Student: The target is the GpW protein from Desulfocapsaceae, or possibly one domain of it, and the binder is a nanobody, numbered sequentially along its chain.

Target: MAFTQTDIDNIERALVDVALGKRVTSITIDGDRTDFADGATINQLKSLLALVKSSVAGSSFSPRTIAKHGRRR

Starting nanobody: EVQLQESGGGLVQAGGSLRLSCAASGSTSDILLMGWYRQAPGKQREVVAVINRRGYARYVDSVKGRFTISRDNAKNTVYLQMNSLKPEDTAVYYCNVDPRYSLGGDEWGKGTLVTVSS

What is the site like?

Tutor: It is mostly helical. The target's Leu15, Val16, Ala19, Leu20, Ile42 and Leu49 offer nonpolar surface, among acidic Asp9, Glu12 and Asp17 and basic Arg13, Lys22, Lys46 and Lys53. Every structure and binding outcome here is a computed prediction, not a measurement.

Student: What does R53N+Y56I+R58Y do in CDR2? Arg53 pairs with target Glu12, though near target Lys53. Tyr56 lies against target Arg13 and Val16 and hydrogen-bonds to Asp17. Arg58 meets that same valine and aspartate, near target Lys22.

Tutor: Predicted affinity is far lower, and the mutant cannot be placed reliably. Giving up two salt bridges and a hydrogen bond together is a plausible cause.

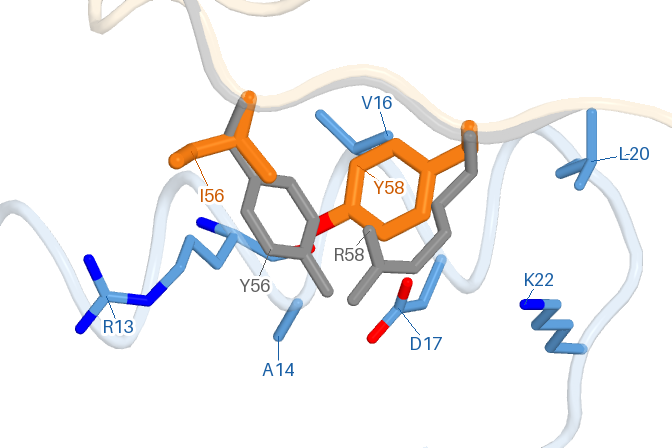
R58Y and Y56I overlaid on the earlier pose near target Arg13, Val16 and Asp17, with old side chains gray, new ones orange and target residues blue. Each close-up shows one of several predicted models, with close polar atoms joined by dashes; the discussion ignores those that don't recur across predictions.

Student: And V50I? Val50 in CDR2 rests on target Val16 and Ala19.

Tutor: It is predicted to be tolerated, with no real change, and is not kept. Isoleucine also reaches target Leu20, so there seems to be room for an extra carbon but little reward.

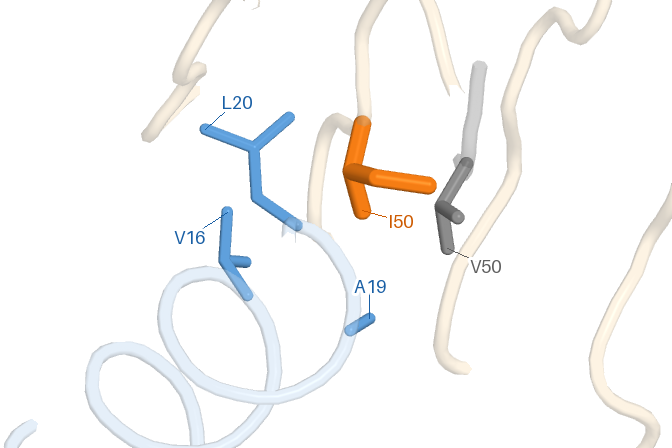
V50I beside target Val16, Ala19 and Leu20.

Student: What about L33F+N52R+Y56E? Leu33 in CDR1 covers target Leu15 and Val16. Asn52 touches that valine and hydrogen-bonds to the backbone of target Glu12, while Tyr56 bonds to target Asp17.

Tutor: This is predicted to be severely damaging, leaving no trustworthy complex. Larger side chains may crowd the helix, and glutamate would face an acidic partner.

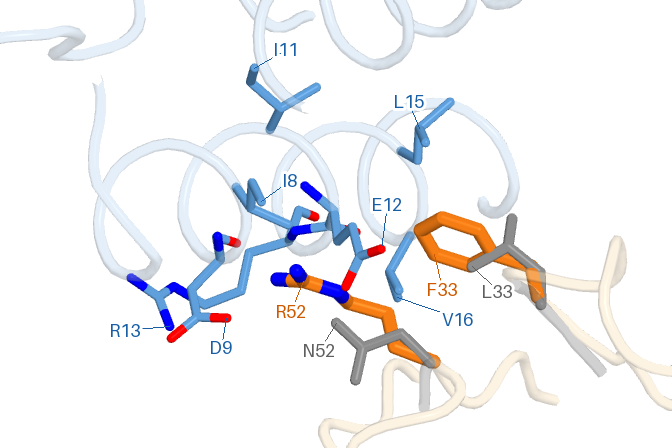
N52R and L33F overlaid on the earlier pose near target Glu12, Leu15 and Val16.

Student: In L33N+R54D+Y101S, Leu33 starts against target Leu15 and Val16, Arg54 pairs with target Asp9, and Tyr101 in CDR3 leans on target Ile42 and Lys46. How does it fare?

Tutor: Predicted affinity drops steeply, and no convincing arrangement emerges. Two hydrophobic side chains become small and polar while a paired charge is reversed, and any of these could contribute.

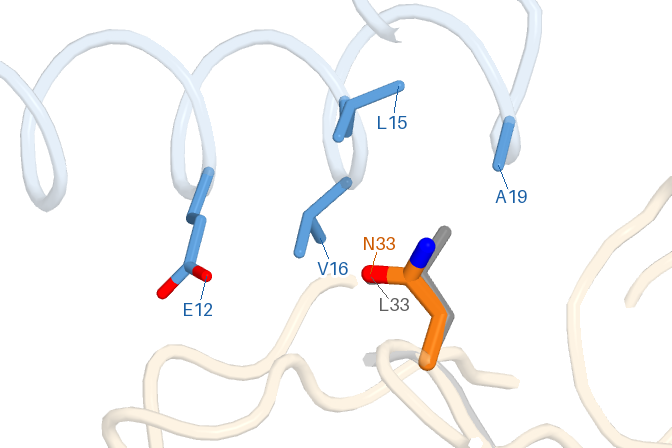
L33N overlaid on the earlier pose near target Leu15 and Val16.

Student: How about L32E+Y56R+R58W? Leu32 in CDR1 touches target Leu49, and Tyr56 and Arg58 both engage target Val16 and Asp17.

Tutor: The mutant is predicted to be very damaging, and its position is uncertain. Likely problems include glutamate against a leucine, arginine beside target Arg13, and a tryptophan that cannot form a salt bridge.

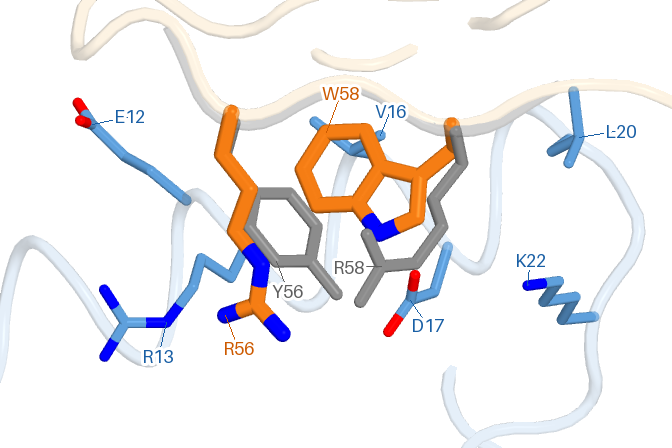
R58W and Y56R overlaid on the earlier pose near target Arg13, Val16 and Asp17.

Student: Take L32V+R53N+Y101I. The old residues contact target Leu49, Glu12, and Ile42 with Lys46, respectively.

Tutor: Predicted affinity is lower. Val32 keeps target Leu49 and adds Glu12, and binder Arg58 gains target Leu20. But Asn53 offers target Glu12 only a hydrogen bond, and Ile101 merely grazes target Ile42. Losing the charge pair and the ring's broad surface probably outweighs the gains.

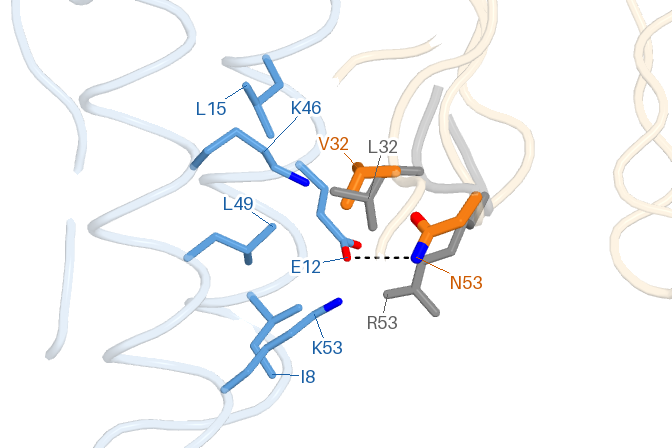
L32V and R53N near target Glu12, Leu49 and Lys53.

Student: What of R100D? Arg100 in CDR3 has no lasting contact with the target.

Tutor: It is predicted to be damaging. Asp100 forms a salt bridge with target Lys46, but binder Leu32 loses target Leu49, and binder Leu33 loses target Leu15 and Val16. The new pair apparently comes at the expense of CDR1's hydrophobic contacts.

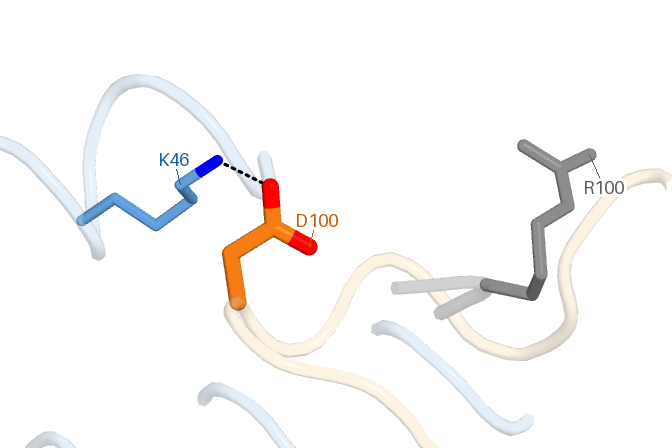
R100D beside target Lys46, with the old binder overlaid on the new pose.

Student: And N52R+Y56G+Y59N? Asn52 bonds to the backbone of target Glu12, Tyr56 engages target Arg13, Val16 and Asp17, and Tyr59 just brushes target Leu20.

Tutor: Much lower affinity is predicted, with no dependable placement. Glycine removes everything the tyrosine side chain supplied, and arginine may be too long for a position so near the target's backbone.

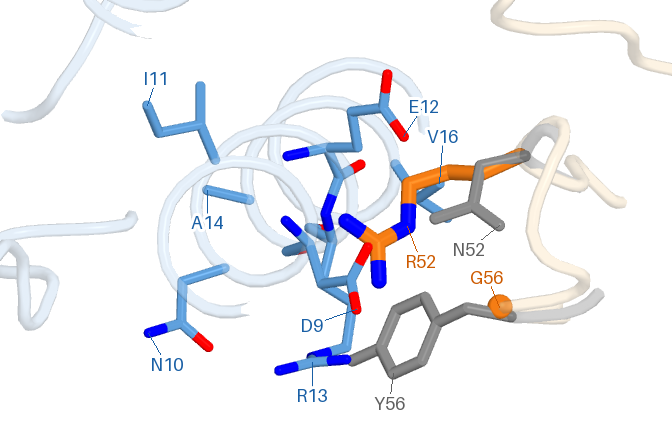
N52R and Y56G overlaid on the earlier pose near target Glu12, Arg13 and Val16.

Student: What happens with L33Y+A57V+R58L? Leu33 and Arg58 both lie against target Val16, which Ala57 skims. Leu33 also meets target Leu15, and Arg58 pairs with target Asp17.

Tutor: It is predicted to be heavily damaging, and the complex is unresolved. Added bulk around the target's valine, or the lost salt bridge, could be responsible. The starting nanobody remains the best design so far.

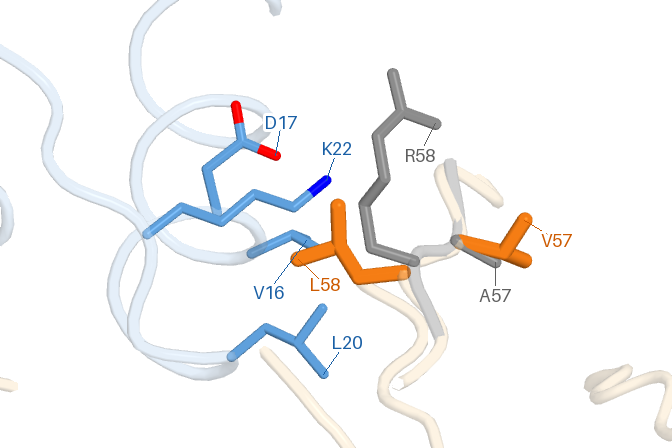
R58L and A57V overlaid on the earlier pose near target Val16, Asp17 and Leu20.

Student: Consider V50I+P99L+R100D. Val50 sits on target Val16 and Ala19, while Pro99 and Arg100 make no consistent contact.

Tutor: This is predicted to be advantageous, and all three replacements carry forward in the best design so far. Ile50 keeps the same partners, Leu99 hydrogen-bonds through its backbone to target Lys46, and Asp100 pairs with target Lys53. Binder Leu32 also gains target Lys46.

Alone, V50I is predicted to be neutral and R100D damaging, so context matters. Removing proline may let CDR3 present the aspartate to a different lysine without dislodging CDR1, though no mutant isolates P99L.

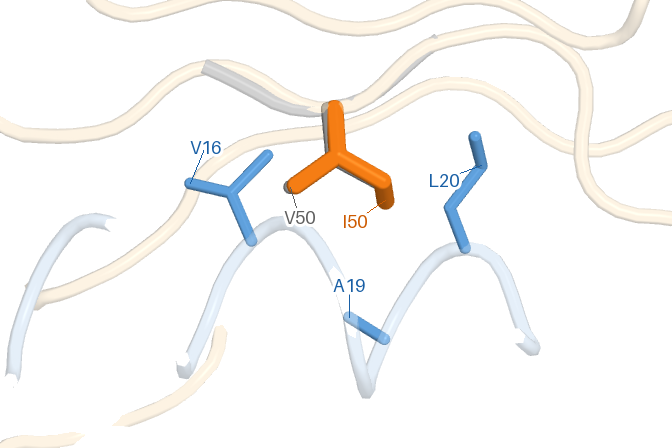
V50I among target Val16, Ala19 and Leu20.

Student: From there, what does I50S+Y59W+Y101N do? Ile50 covers target Val16 and Ala19. Tyr59 lightly touches target Leu20, and Tyr101 now only skims target Lys46.

Tutor: Predicted affinity goes down. Ser50 hardly reaches the nonpolar patch, Trp59 stays marginal and Asn101 finds no regular partner. Binder Gly105 gains a backbone hydrogen bond to target Lys46, which probably cannot make up for the thinner hydrophobic cover.

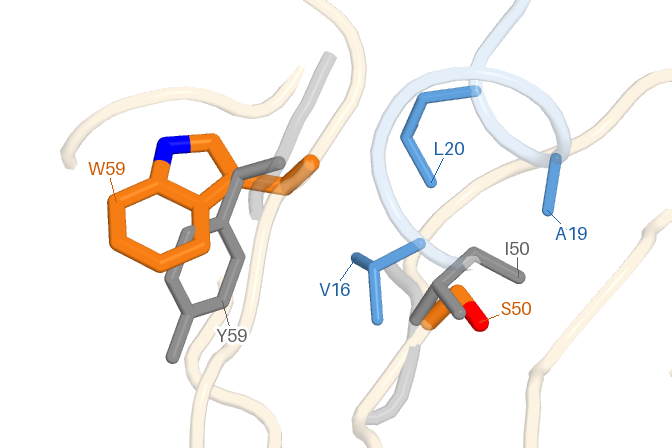
I50S and Y59W near target Val16, Ala19 and Leu20.

Student: And D98E? Asp98 in CDR3 forms a salt bridge with target Lys46.

Tutor: Predicted affinity is higher, making this the best design so far. Glu98 keeps the salt bridge and also nestles against target Ile42 and Lys46. The extra methylene seems to add reach and surface while preserving the charge.

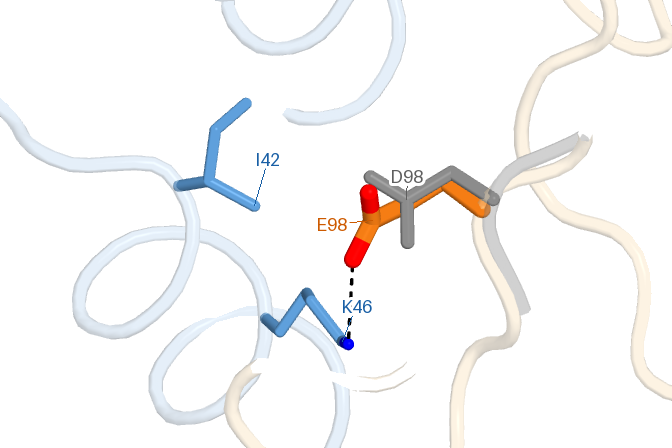
D98E beside target Ile42 and Lys46.

Student: What about R58F? In this design Arg58 lies across target Val16 and Leu20, close to the similarly charged Lys22.

Tutor: The replacement is predicted to be severely damaging, and no credible pose remains. Phenylalanine might seem suited to those nonpolar neighbours, so the contacts do not readily explain it. Perhaps the spot needs a long, flexible chain with a polar tip.

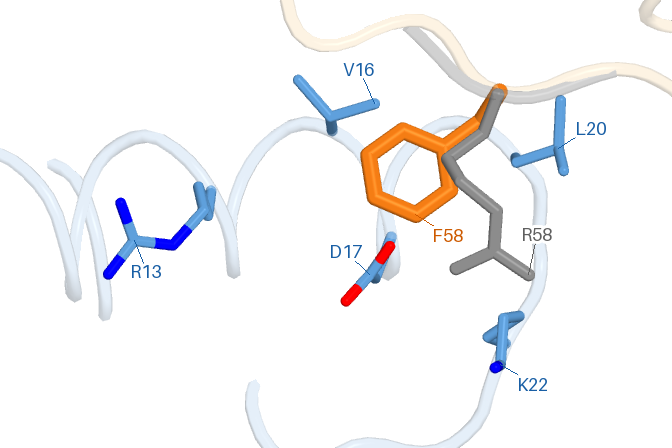
R58F overlaid on the earlier pose near target Val16, Leu20 and Lys22.

Student: How does I50V+R58H+L103W fare? Ile50 meets target Val16 and Ala19, Arg58 meets target Val16 and Leu20, and Leu103 in CDR3 has no fixed partner.

Tutor: Predicted affinity is far lower. Yet Val50 adds target Leu20, His58 hydrogen-bonds to target Asp17 and touches Leu20 and Lys22, and Trp103 reaches target Asn43. Those contacts hardly account for the drop, although position 58 does lose target Val16. R58F makes the loss of arginine the leading suspect.

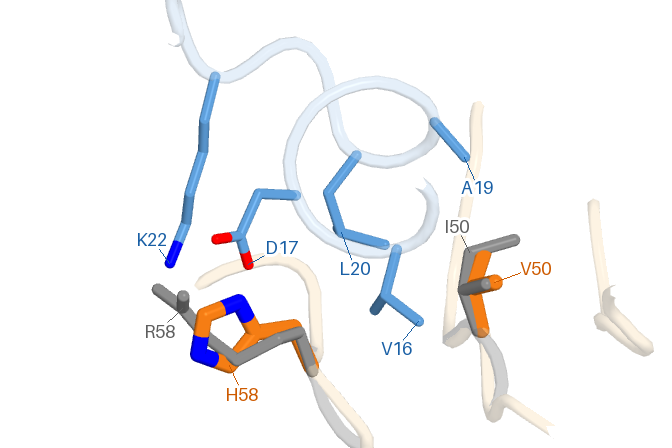
R58H and I50V near target Val16, Asp17, Leu20 and Lys22, with the old binder overlaid on the new pose.

Student: And I50V+R54D+L103V? Ile50 and Leu103 start as just described, and Arg54 pairs with target Asp9.

Tutor: The mutant is predicted to be damaging. Asp54 sits near target Asp9 and Glu12, likely turning attraction into repulsion. Val50 adds target Leu20 and Val103 stays unengaged. Elsewhere, binder Glu98 loses target Ile42, while the backbone of binder Gly105 bonds to target Lys46.

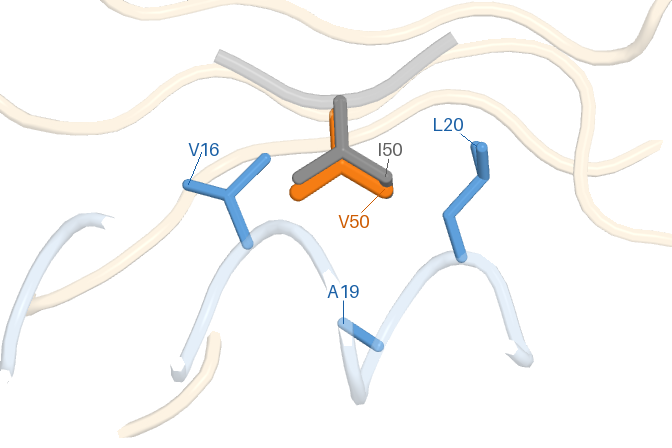
I50V next to target Val16, Ala19 and Leu20.

Student: What does Y56L+D100Y+L103F give? Tyr56 rests on target Arg13 and Val16 and bonds to Asp17, Asp100 pairs with target Lys53, and Leu103 lacks a stable contact.

Tutor: Lower predicted affinity. Leu56 keeps the nonpolar contacts but cannot make the hydrogen bond, Tyr100 trades its salt bridge for contact with target Leu49, and Phe103 meets target Asn43.

The effects spread: binder Asn52 loses its backbone bond, CDR1 loses target Leu49 and Val16 while gaining a Leu15 contact, and binder Arg58 approaches target Arg13. A new salt bridge from binder Arg54 to target Glu12 apparently does not compensate.

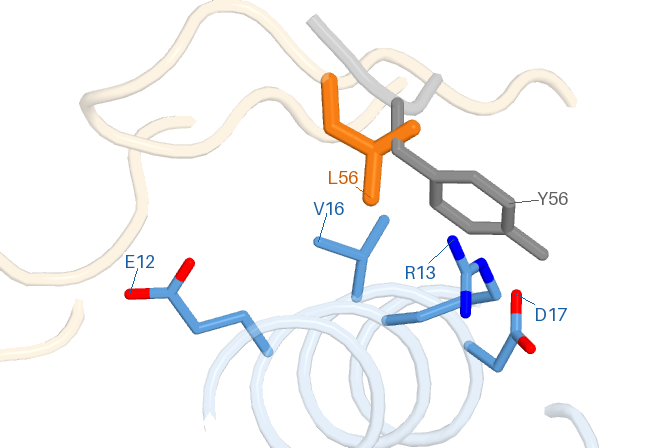
Y56L near target Glu12, Arg13, Val16 and Asp17.

Student: Then Y56L+L99I+S102T? Tyr56 has those same partners, Leu99's backbone bonds to target Lys46, and Ser102 makes no persistent contact.

Tutor: Predicted affinity falls sharply. Ile99 and Thr102 both make backbone hydrogen bonds to target Lys46, but Leu56 retains only target Arg13. Again binder Asn52 loses its bond and binder Arg58 nears target Arg13. That recurrence suggests tyrosine helps position CDR2, though Y56L never appears alone.

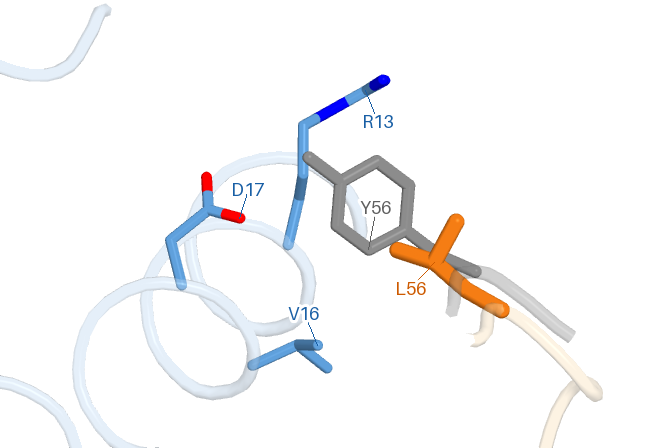
Y56L beside target Arg13, Val16 and Asp17.

Student: What about N52S? Asn52 touches target Val16 and hydrogen-bonds to the backbone of target Glu12.

Tutor: It is predicted to be damaging. Ser52 loses the bond and only grazes the valine, probably because it is too short. Binder Gly105 gains a backbone bond to target Lys46, while binder Lys64 comes near the like charge of target Lys22.

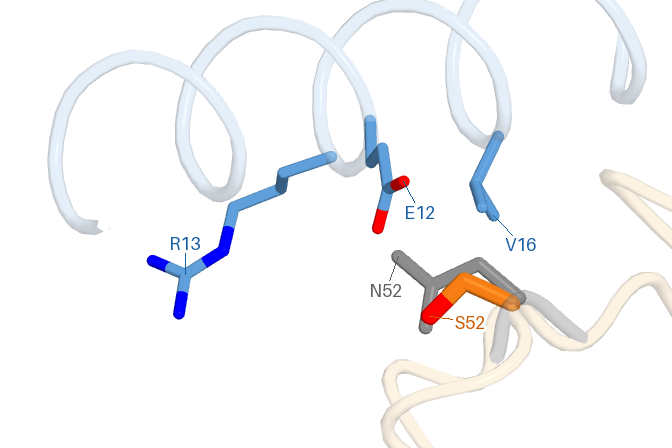
N52S near target Glu12, Arg13 and Val16.

Student: And G104M? Gly104 in CDR3 makes slight contact with target Lys46.

Tutor: It is predicted to be tolerated, with affinity about unchanged, and is not kept. Met104 has no sustained contact, so the added side chain presumably offers the interface nothing.

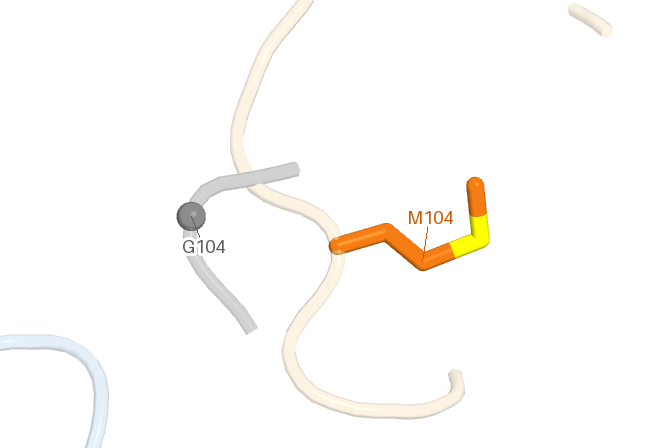
G104M with the old binder overlaid on the new pose, and no target residue close enough to draw.

Student: Which design comes out best overall?

Tutor: The one carrying V50I+D98E+P99L+R100D. Its predicted affinity is far higher than the starting nanobody's, with moderate confidence in the modelled interface.

Final nanobody: EVQLQESGGGLVQAGGSLRLSCAASGSTSDILLMGWYRQAPGKQREVVAIINRRGYARYVDSVKGRFTISRDNAKNTVYLQMNSLKPEDTAVYYCNVELDYSLGGDEWGKGTLVTVSS

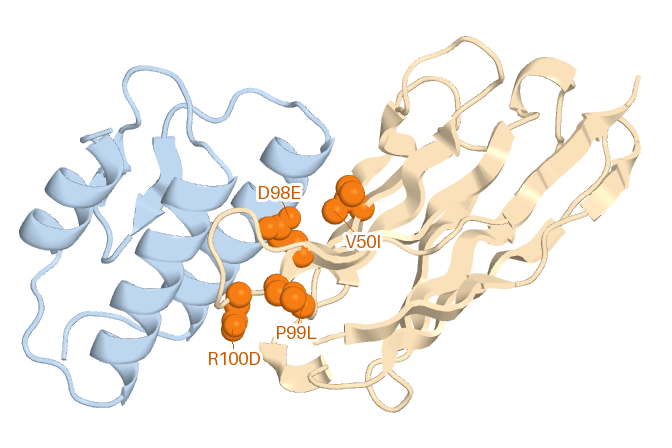
The whole final complex, with the target pale blue, the binder pale orange and side chains that differ from the start as orange spheres.

Student: So what does this target want from a binder?

Tutor: The predictions favor hydrophobic cover of moderate size: binder Leu32, Leu33, Val47, and isoleucine or valine at 50, over target Leu15, Val16, Ala19, Leu20 and Leu49. In CDR2, single replacements support keeping Asn52 for its bond to the target's backbone and Arg58 across target Val16 and Leu20. Combined replacements point, less directly, to Tyr56 for target Asp17, and to Arg53 and Arg54 for target Glu12 and Asp9.

In CDR3, they favor acids facing the target's lysines: Glu98 for Lys46, and Asp100 for Lys53, with leucine in place of proline between them. They disfavor an acid at binder position 54, a small polar residue at 50 or 52, a ring at 58, and any new charge pair that costs CDR1 its hydrophobic contacts.